Tuning a minibinder against a HEAT repeat protein

The target was a HEAT repeat domain-containing protein from Chlamydiota, possibly a single domain of it: MPNRVSLLIDILLDKTAREDERHDAAMDIGEFNDDRALNALVRLASDPNEDNIVLDVCGESIAEILVKRNELKKDILEKLDPIAKRTADAFIKEQRPDWQY

The starting design was this 81-residue minibinder: MSLAEVKEENAREYGPEMQERVLRRAARRARRQYLPEIGTLTREEFVDKAASGYLDPQLRAQARRFLAEEYELAREELAAQ

Let us begin with the site. The target's helices offered an acidic surface, including D24, D28, D56, E60 and E64, interspersed with hydrophobic M27, I53 and F91 and bordered by R86. The binder met it with its first two helices. All structures and effects on binding here came from computation, and none was measured. Each candidate added binder mutations to the running best, initially the starting design.

The first candidate combined E9D, Y14L and R29H. In helix 1, E9 had paired with target R86 and Y14 had rested on target I53. In helix 2, R29 had formed salt bridges to target E60 and E64. The predicted effect was strongly negative. D9 kept its pairing, L14 only grazed I53, and H29 hydrogen-bonded to E60 without the salt bridges. Short, mostly neutral histidine probably suited this acidic patch poorly, although it was not tested alone.

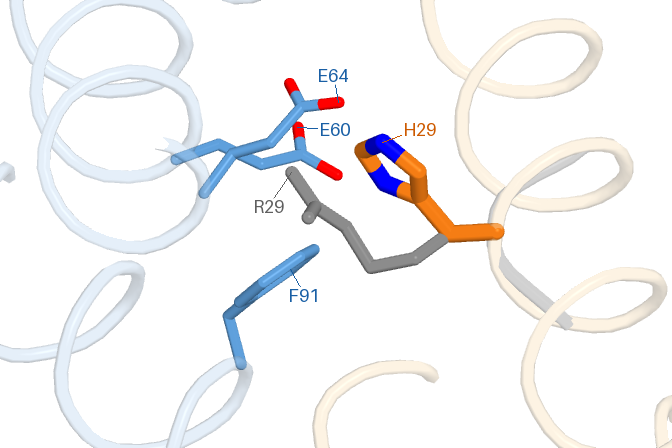
R29H near target E60, E64 and F91, with the old binder laid onto the new pose, the old side chain gray, the new one orange and target residues blue. These views use one predicted model apiece and draw its polar contacts as dashes; only those that persist from model to model count as bonds in the text.

Next came E9M, Y14L and Q33N. E9 and Y14 had contacted target R86 and I53, while Q33, in helix 2, had hydrogen-bonded to target E64 and touched F91 and Q95. The predicted effect was positive, and this became the running best. M9 lay against R86, L14 against I53, and N33 kept the E64 bond. Binder Y34 now reached target E94 and Q95, perhaps because its shorter neighbour made room, but no mutation could be credited separately.

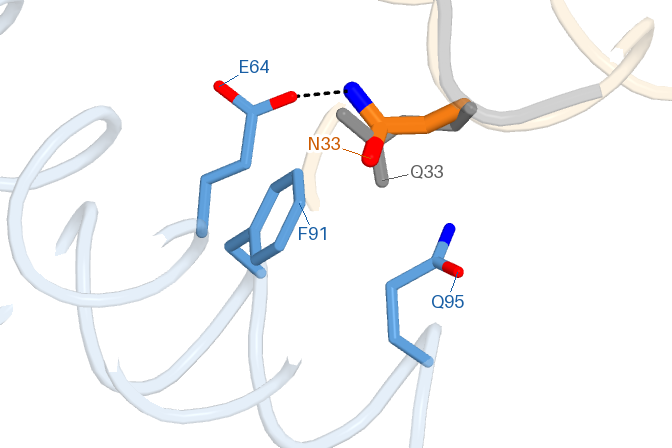
Q33N beside target E64, F91 and Q95.

K7H then replaced a helix 1 lysine that had formed salt bridges with target D56 and E60. Its predicted effect was negative. Histidine managed only a hydrogen bond to E60, suggesting that lysine's reach and charge mattered there.

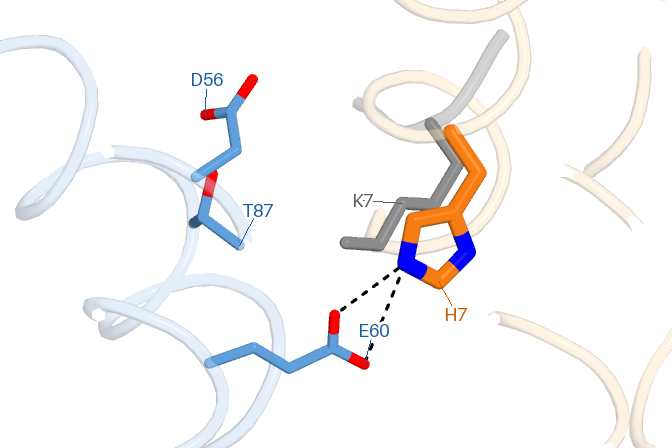
K7H with target D56, E60 and T87.

Now consider L3R, R25V and N33K. L3, early in helix 1, had sat against target A90 and F91. R25, in helix 2, had paired with target D24, and N33 had bonded to target E64. The result was a large negative predicted effect. R3 gained salt bridges to target E60 and E94, but V25 lost D24 and K33 lost E64. New charge pairs apparently could not repay the losses.

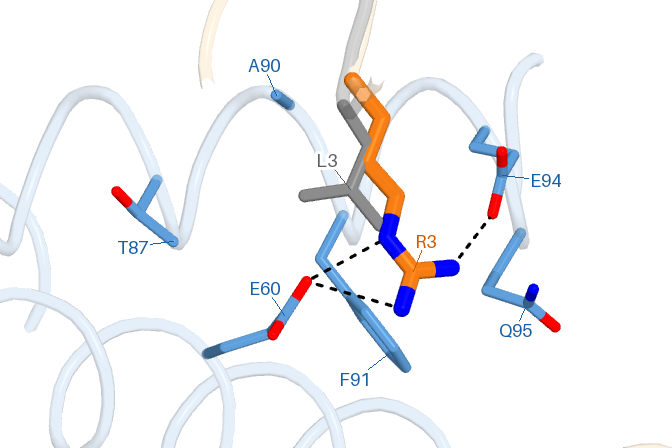
L3R among target E60, A90, F91 and E94.

Another candidate carried M9L, R28F and R32K. M9 had touched target R86. Along helix 2, R28 had paired with target D24 and D28, and R32 had engaged target E64, E31 and the M27 backbone. Together they had a strongly negative predicted effect. L9 still met R86, but F28 merely brushed E31 and K32 found no lasting partner. Phenylalanine cannot pair with acids, and lysine lacks arginine's broad hydrogen-bonding head, so either may have hurt.

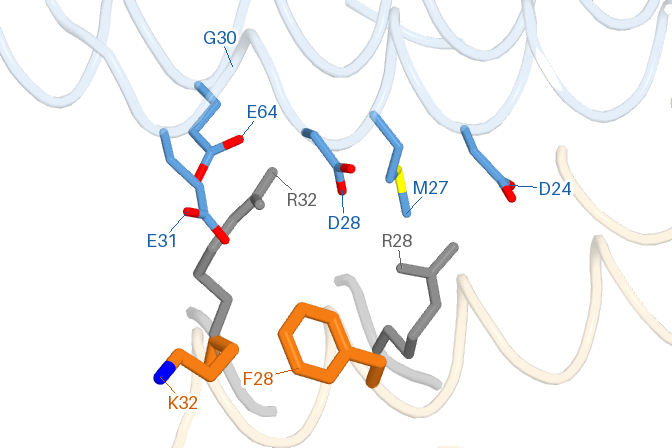
R32K and R28F facing target D24, M27, D28, E31 and E64.

K7R, R21L and N33Q followed. K7 had bridged target D56 and E60, R21 in helix 2 had leaned on target D20, and N33 had contacted target E64 and F91. The predicted effect was negative by a wide margin. R7 paired only with E60, L21 made no stable contact, and Q33 shifted to target Q95. Binder Y34 also lost target E94, so the cost may have been spread over several sites.

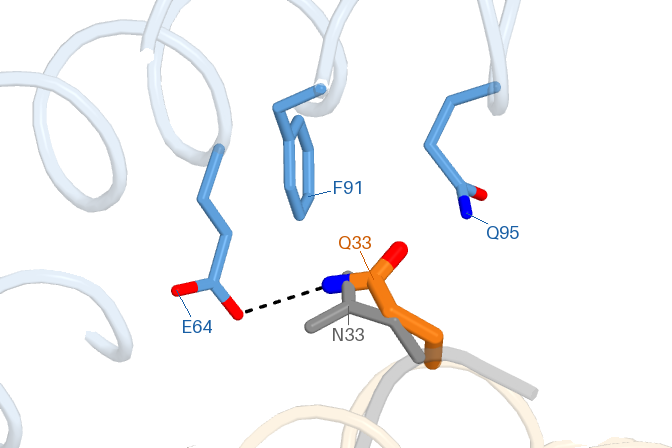
N33Q near target E64, F91 and Q95.

With L3T, M9N and M18Y, three hydrophobic residues became more polar. L3 had covered target A90 and F91, M9 had met target R86, and M18 in helix 2 had skimmed target H23 and I53. This gave a strongly negative predicted effect. T3 hydrogen-bonded to target E94 instead, while N9 and Y18 held no steady contacts. Lost nonpolar packing was a plausible cause.

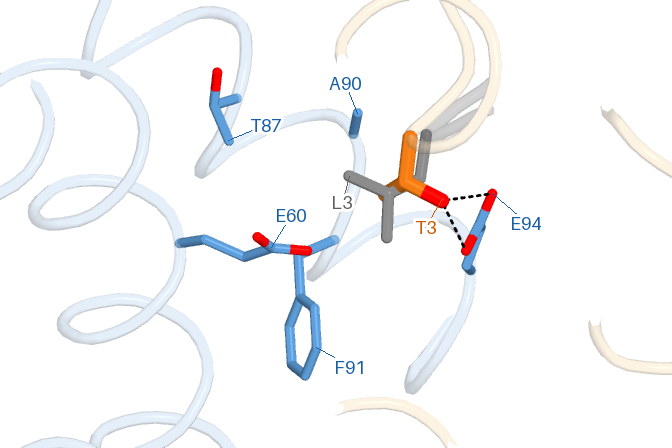
L3T beside target A90, F91 and E94.

L3K, M9D and R21H changed the residues resting on target A90 and F91, on R86, and on D20, respectively. The predicted effect was large and negative. The complex could not be modelled with confidence, so no new contacts were available to explain it.

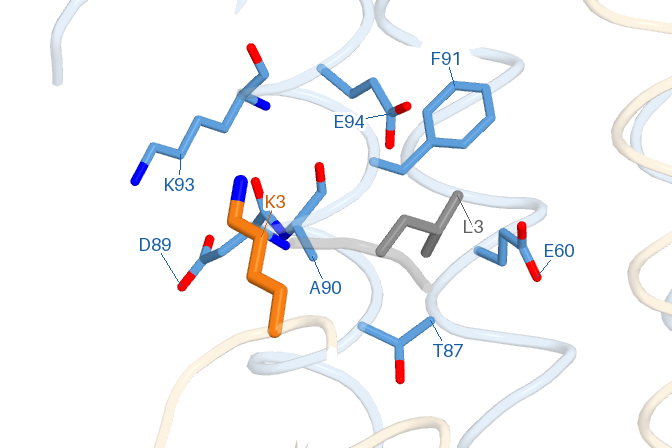
L3K near target A90, F91 and E94, with the variant laid onto the earlier design's pose.

A74G removed a methyl group in helix 4, where alanine had no stable contact with the target. The predicted effect was positive, and G74 joined the running best. Glycine made no steady contact either. Elsewhere, binder L3 reached target E94, and binder Y34 exchanged packing for a hydrogen bond with target Q95. A subtle repositioning was possible, but the contacts did not explain how position 74 acted.

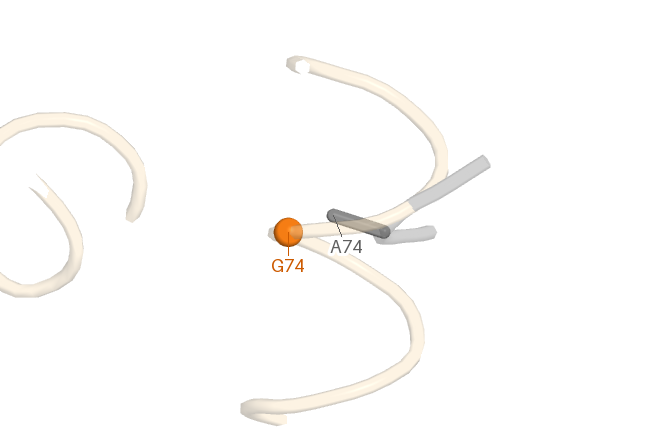
A74G, with no target residue close enough to draw.

Then came L3Q, R21K and R32N. L3 had touched target A90, F91 and E94, R21 had met target D20, and R32 had engaged target M27, E31 and E64. Their predicted effect was strongly negative. No reliable pose emerged, so blaming the loss of leucine or arginine remained a guess.

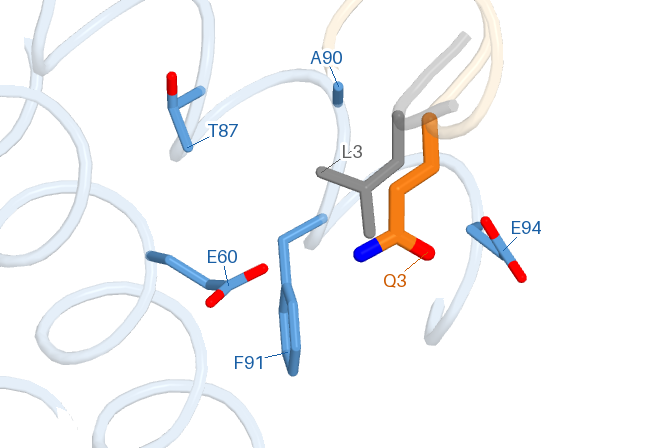
L3Q with target A90, F91 and E94.

Y34F removed the hydroxyl from a helix 2 tyrosine that had hydrogen-bonded to target E94 and Q95. It had a negative predicted effect. Phenylalanine still lay against those residues without the hydrogen bonds, which suggested that the hydroxyl contributed something the ring could not.

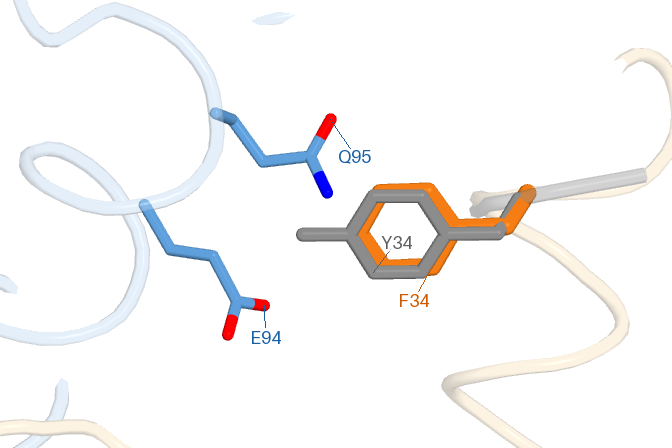
Y34F next to target E94 and Q95.

The next candidate brought together M9Y, R28V and R32I. M9 had rested on target R86, R28 had paired with target D24 and D28, and R32 with target E64. The predicted effect came out strongly negative. Y9 kept the R86 contact, V28 touched target M27, and I32 scarcely reached target E31. Leaving the acids without these arginines was the likeliest cost.

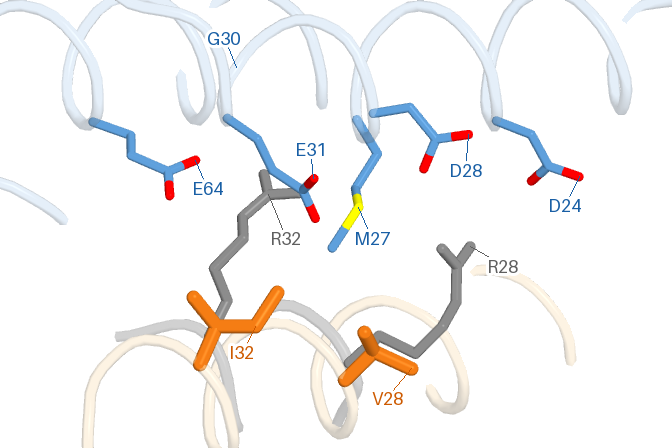
R32I and R28V opposite target D24, M27, D28, E31 and E64.

K7Y put an aromatic ring in place of the lysine bridging target D56 and E60. A large negative predicted effect followed. Y7 touched and hydrogen-bonded to E60, but the salt bridges vanished, as did those from binder R25 and R28 to target D24. The bulky, neutral ring may have disturbed the wider interface.

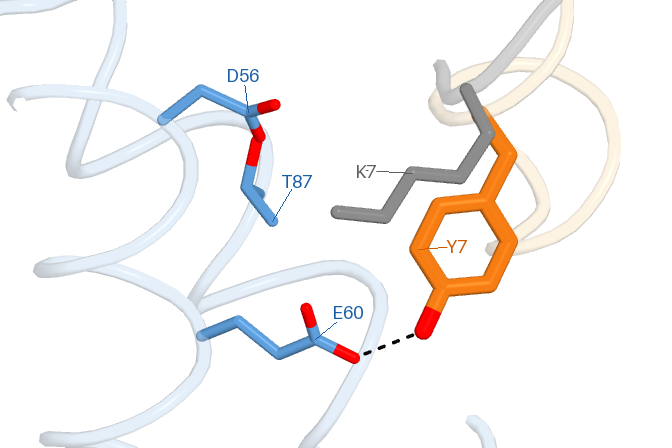
K7Y near target D56, E60 and T87.

Take now L3N, K7H and N33L. L3 had covered target A90, F91 and E94, K7 had paired with target D56 and E60, and N33 had bonded to target E64. The predicted effect was heavily negative. N3 and H7 each hydrogen-bonded to E60, while L33 lay against E64 and F91 without a hydrogen bond. Since K7H alone had cost less, the accompanying mutations probably added to the damage.

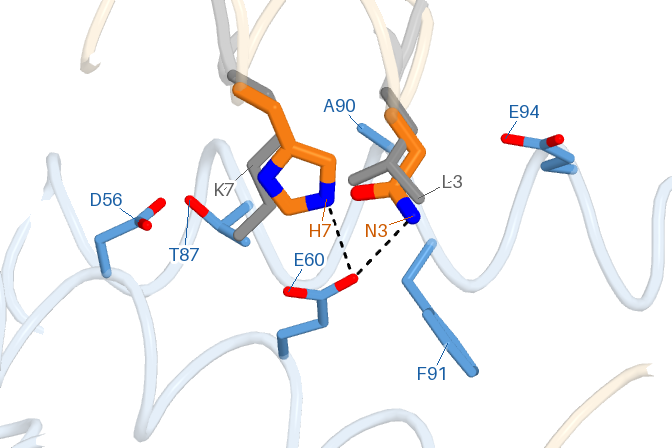
L3N and K7H among target D56, E60, A90, F91 and E94.

L14F, R21L and L55K changed residues in helix 1, helix 2 and a loop. L14 had touched target I53, R21 had touched target D20, and L55 had no steady target partner. The predicted effect was positive, making this the running best. F14 spread across target N52, I53, D56 and I83, L21 only grazed I53, and K55 stayed unengaged. Binder E13 also gained a salt bridge to target R86. The ring's broader packing was a plausible reason, though no candidate isolated it.

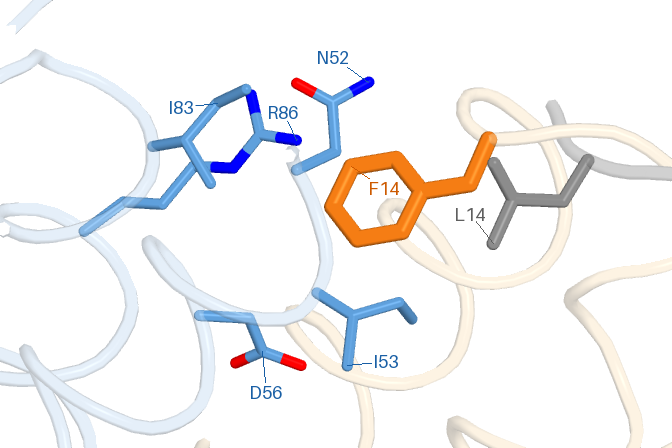
L14F with target N52, I53, D56, I83 and R86, the old binder laid onto the new pose.

K7R, E13R and N33Y were then combined. K7 had paired with target D56 and E60, E13 in helix 1 with target R86, and N33 had bonded to target E64. Here the predicted effect was strongly negative. R7 again lost D56, R13 put positive charge beside R86, and Y33 touched target E64, F91 and Q95 without the hydrogen bond. Repulsion and lost polar contacts could each have contributed.

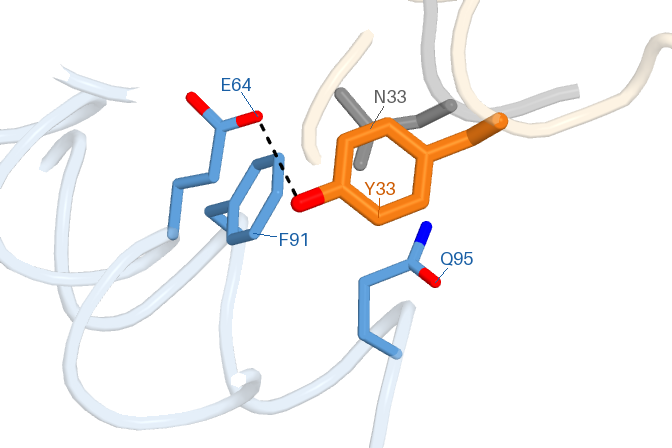
N33Y beside target E64, F91 and Q95.

The overall best therefore carried E9M, Y14F, R21L, Q33N, L55K and A74G. Relative to the start, the predicted effect was strongly positive, and the interface was modelled with confidence. Its sequence was: MSLAEVKEMNAREFGPEMQELVLRRAARRARRNYLPEIGTLTREEFVDKAASGYKDPQLRAQARRFLAEEYELGREELAAQ

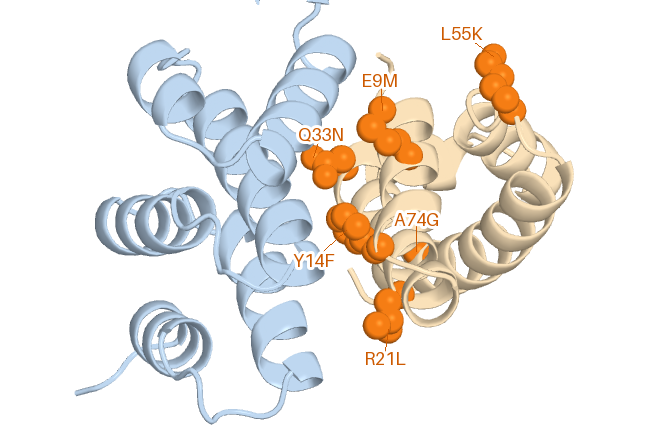
The whole final complex, with the target pale blue, the binder pale orange and side chains that differ from the start as orange spheres.

So what did this target want? The predictions favored long, positive binder side chains over its acids: K7 at target D56 and E60, R25 and R28 at target D24, and R29 and R32 around target E60, E64 and E31. They favored hydrophobic packing from helix 1, with L3 and V6 around target A90, M9 along target R86, and an aromatic F14 near target I53 and I83. Polar residues completed the fit: N10 at target D56, R86 and T87, acidic E13 at target R86, a short N33 at target E64, and Y34 at target E94 and Q95.

The clearest things to avoid, because they were tested alone, were histidine or tyrosine at binder position 7 and loss of the Y34 hydroxyl. With less certainty, since the mutations came in groups, the predictions also disfavored polar or charged replacements for binder L3, giving up the arginines at 25, 28, 29 and 32, and placing a positive charge beside target R86.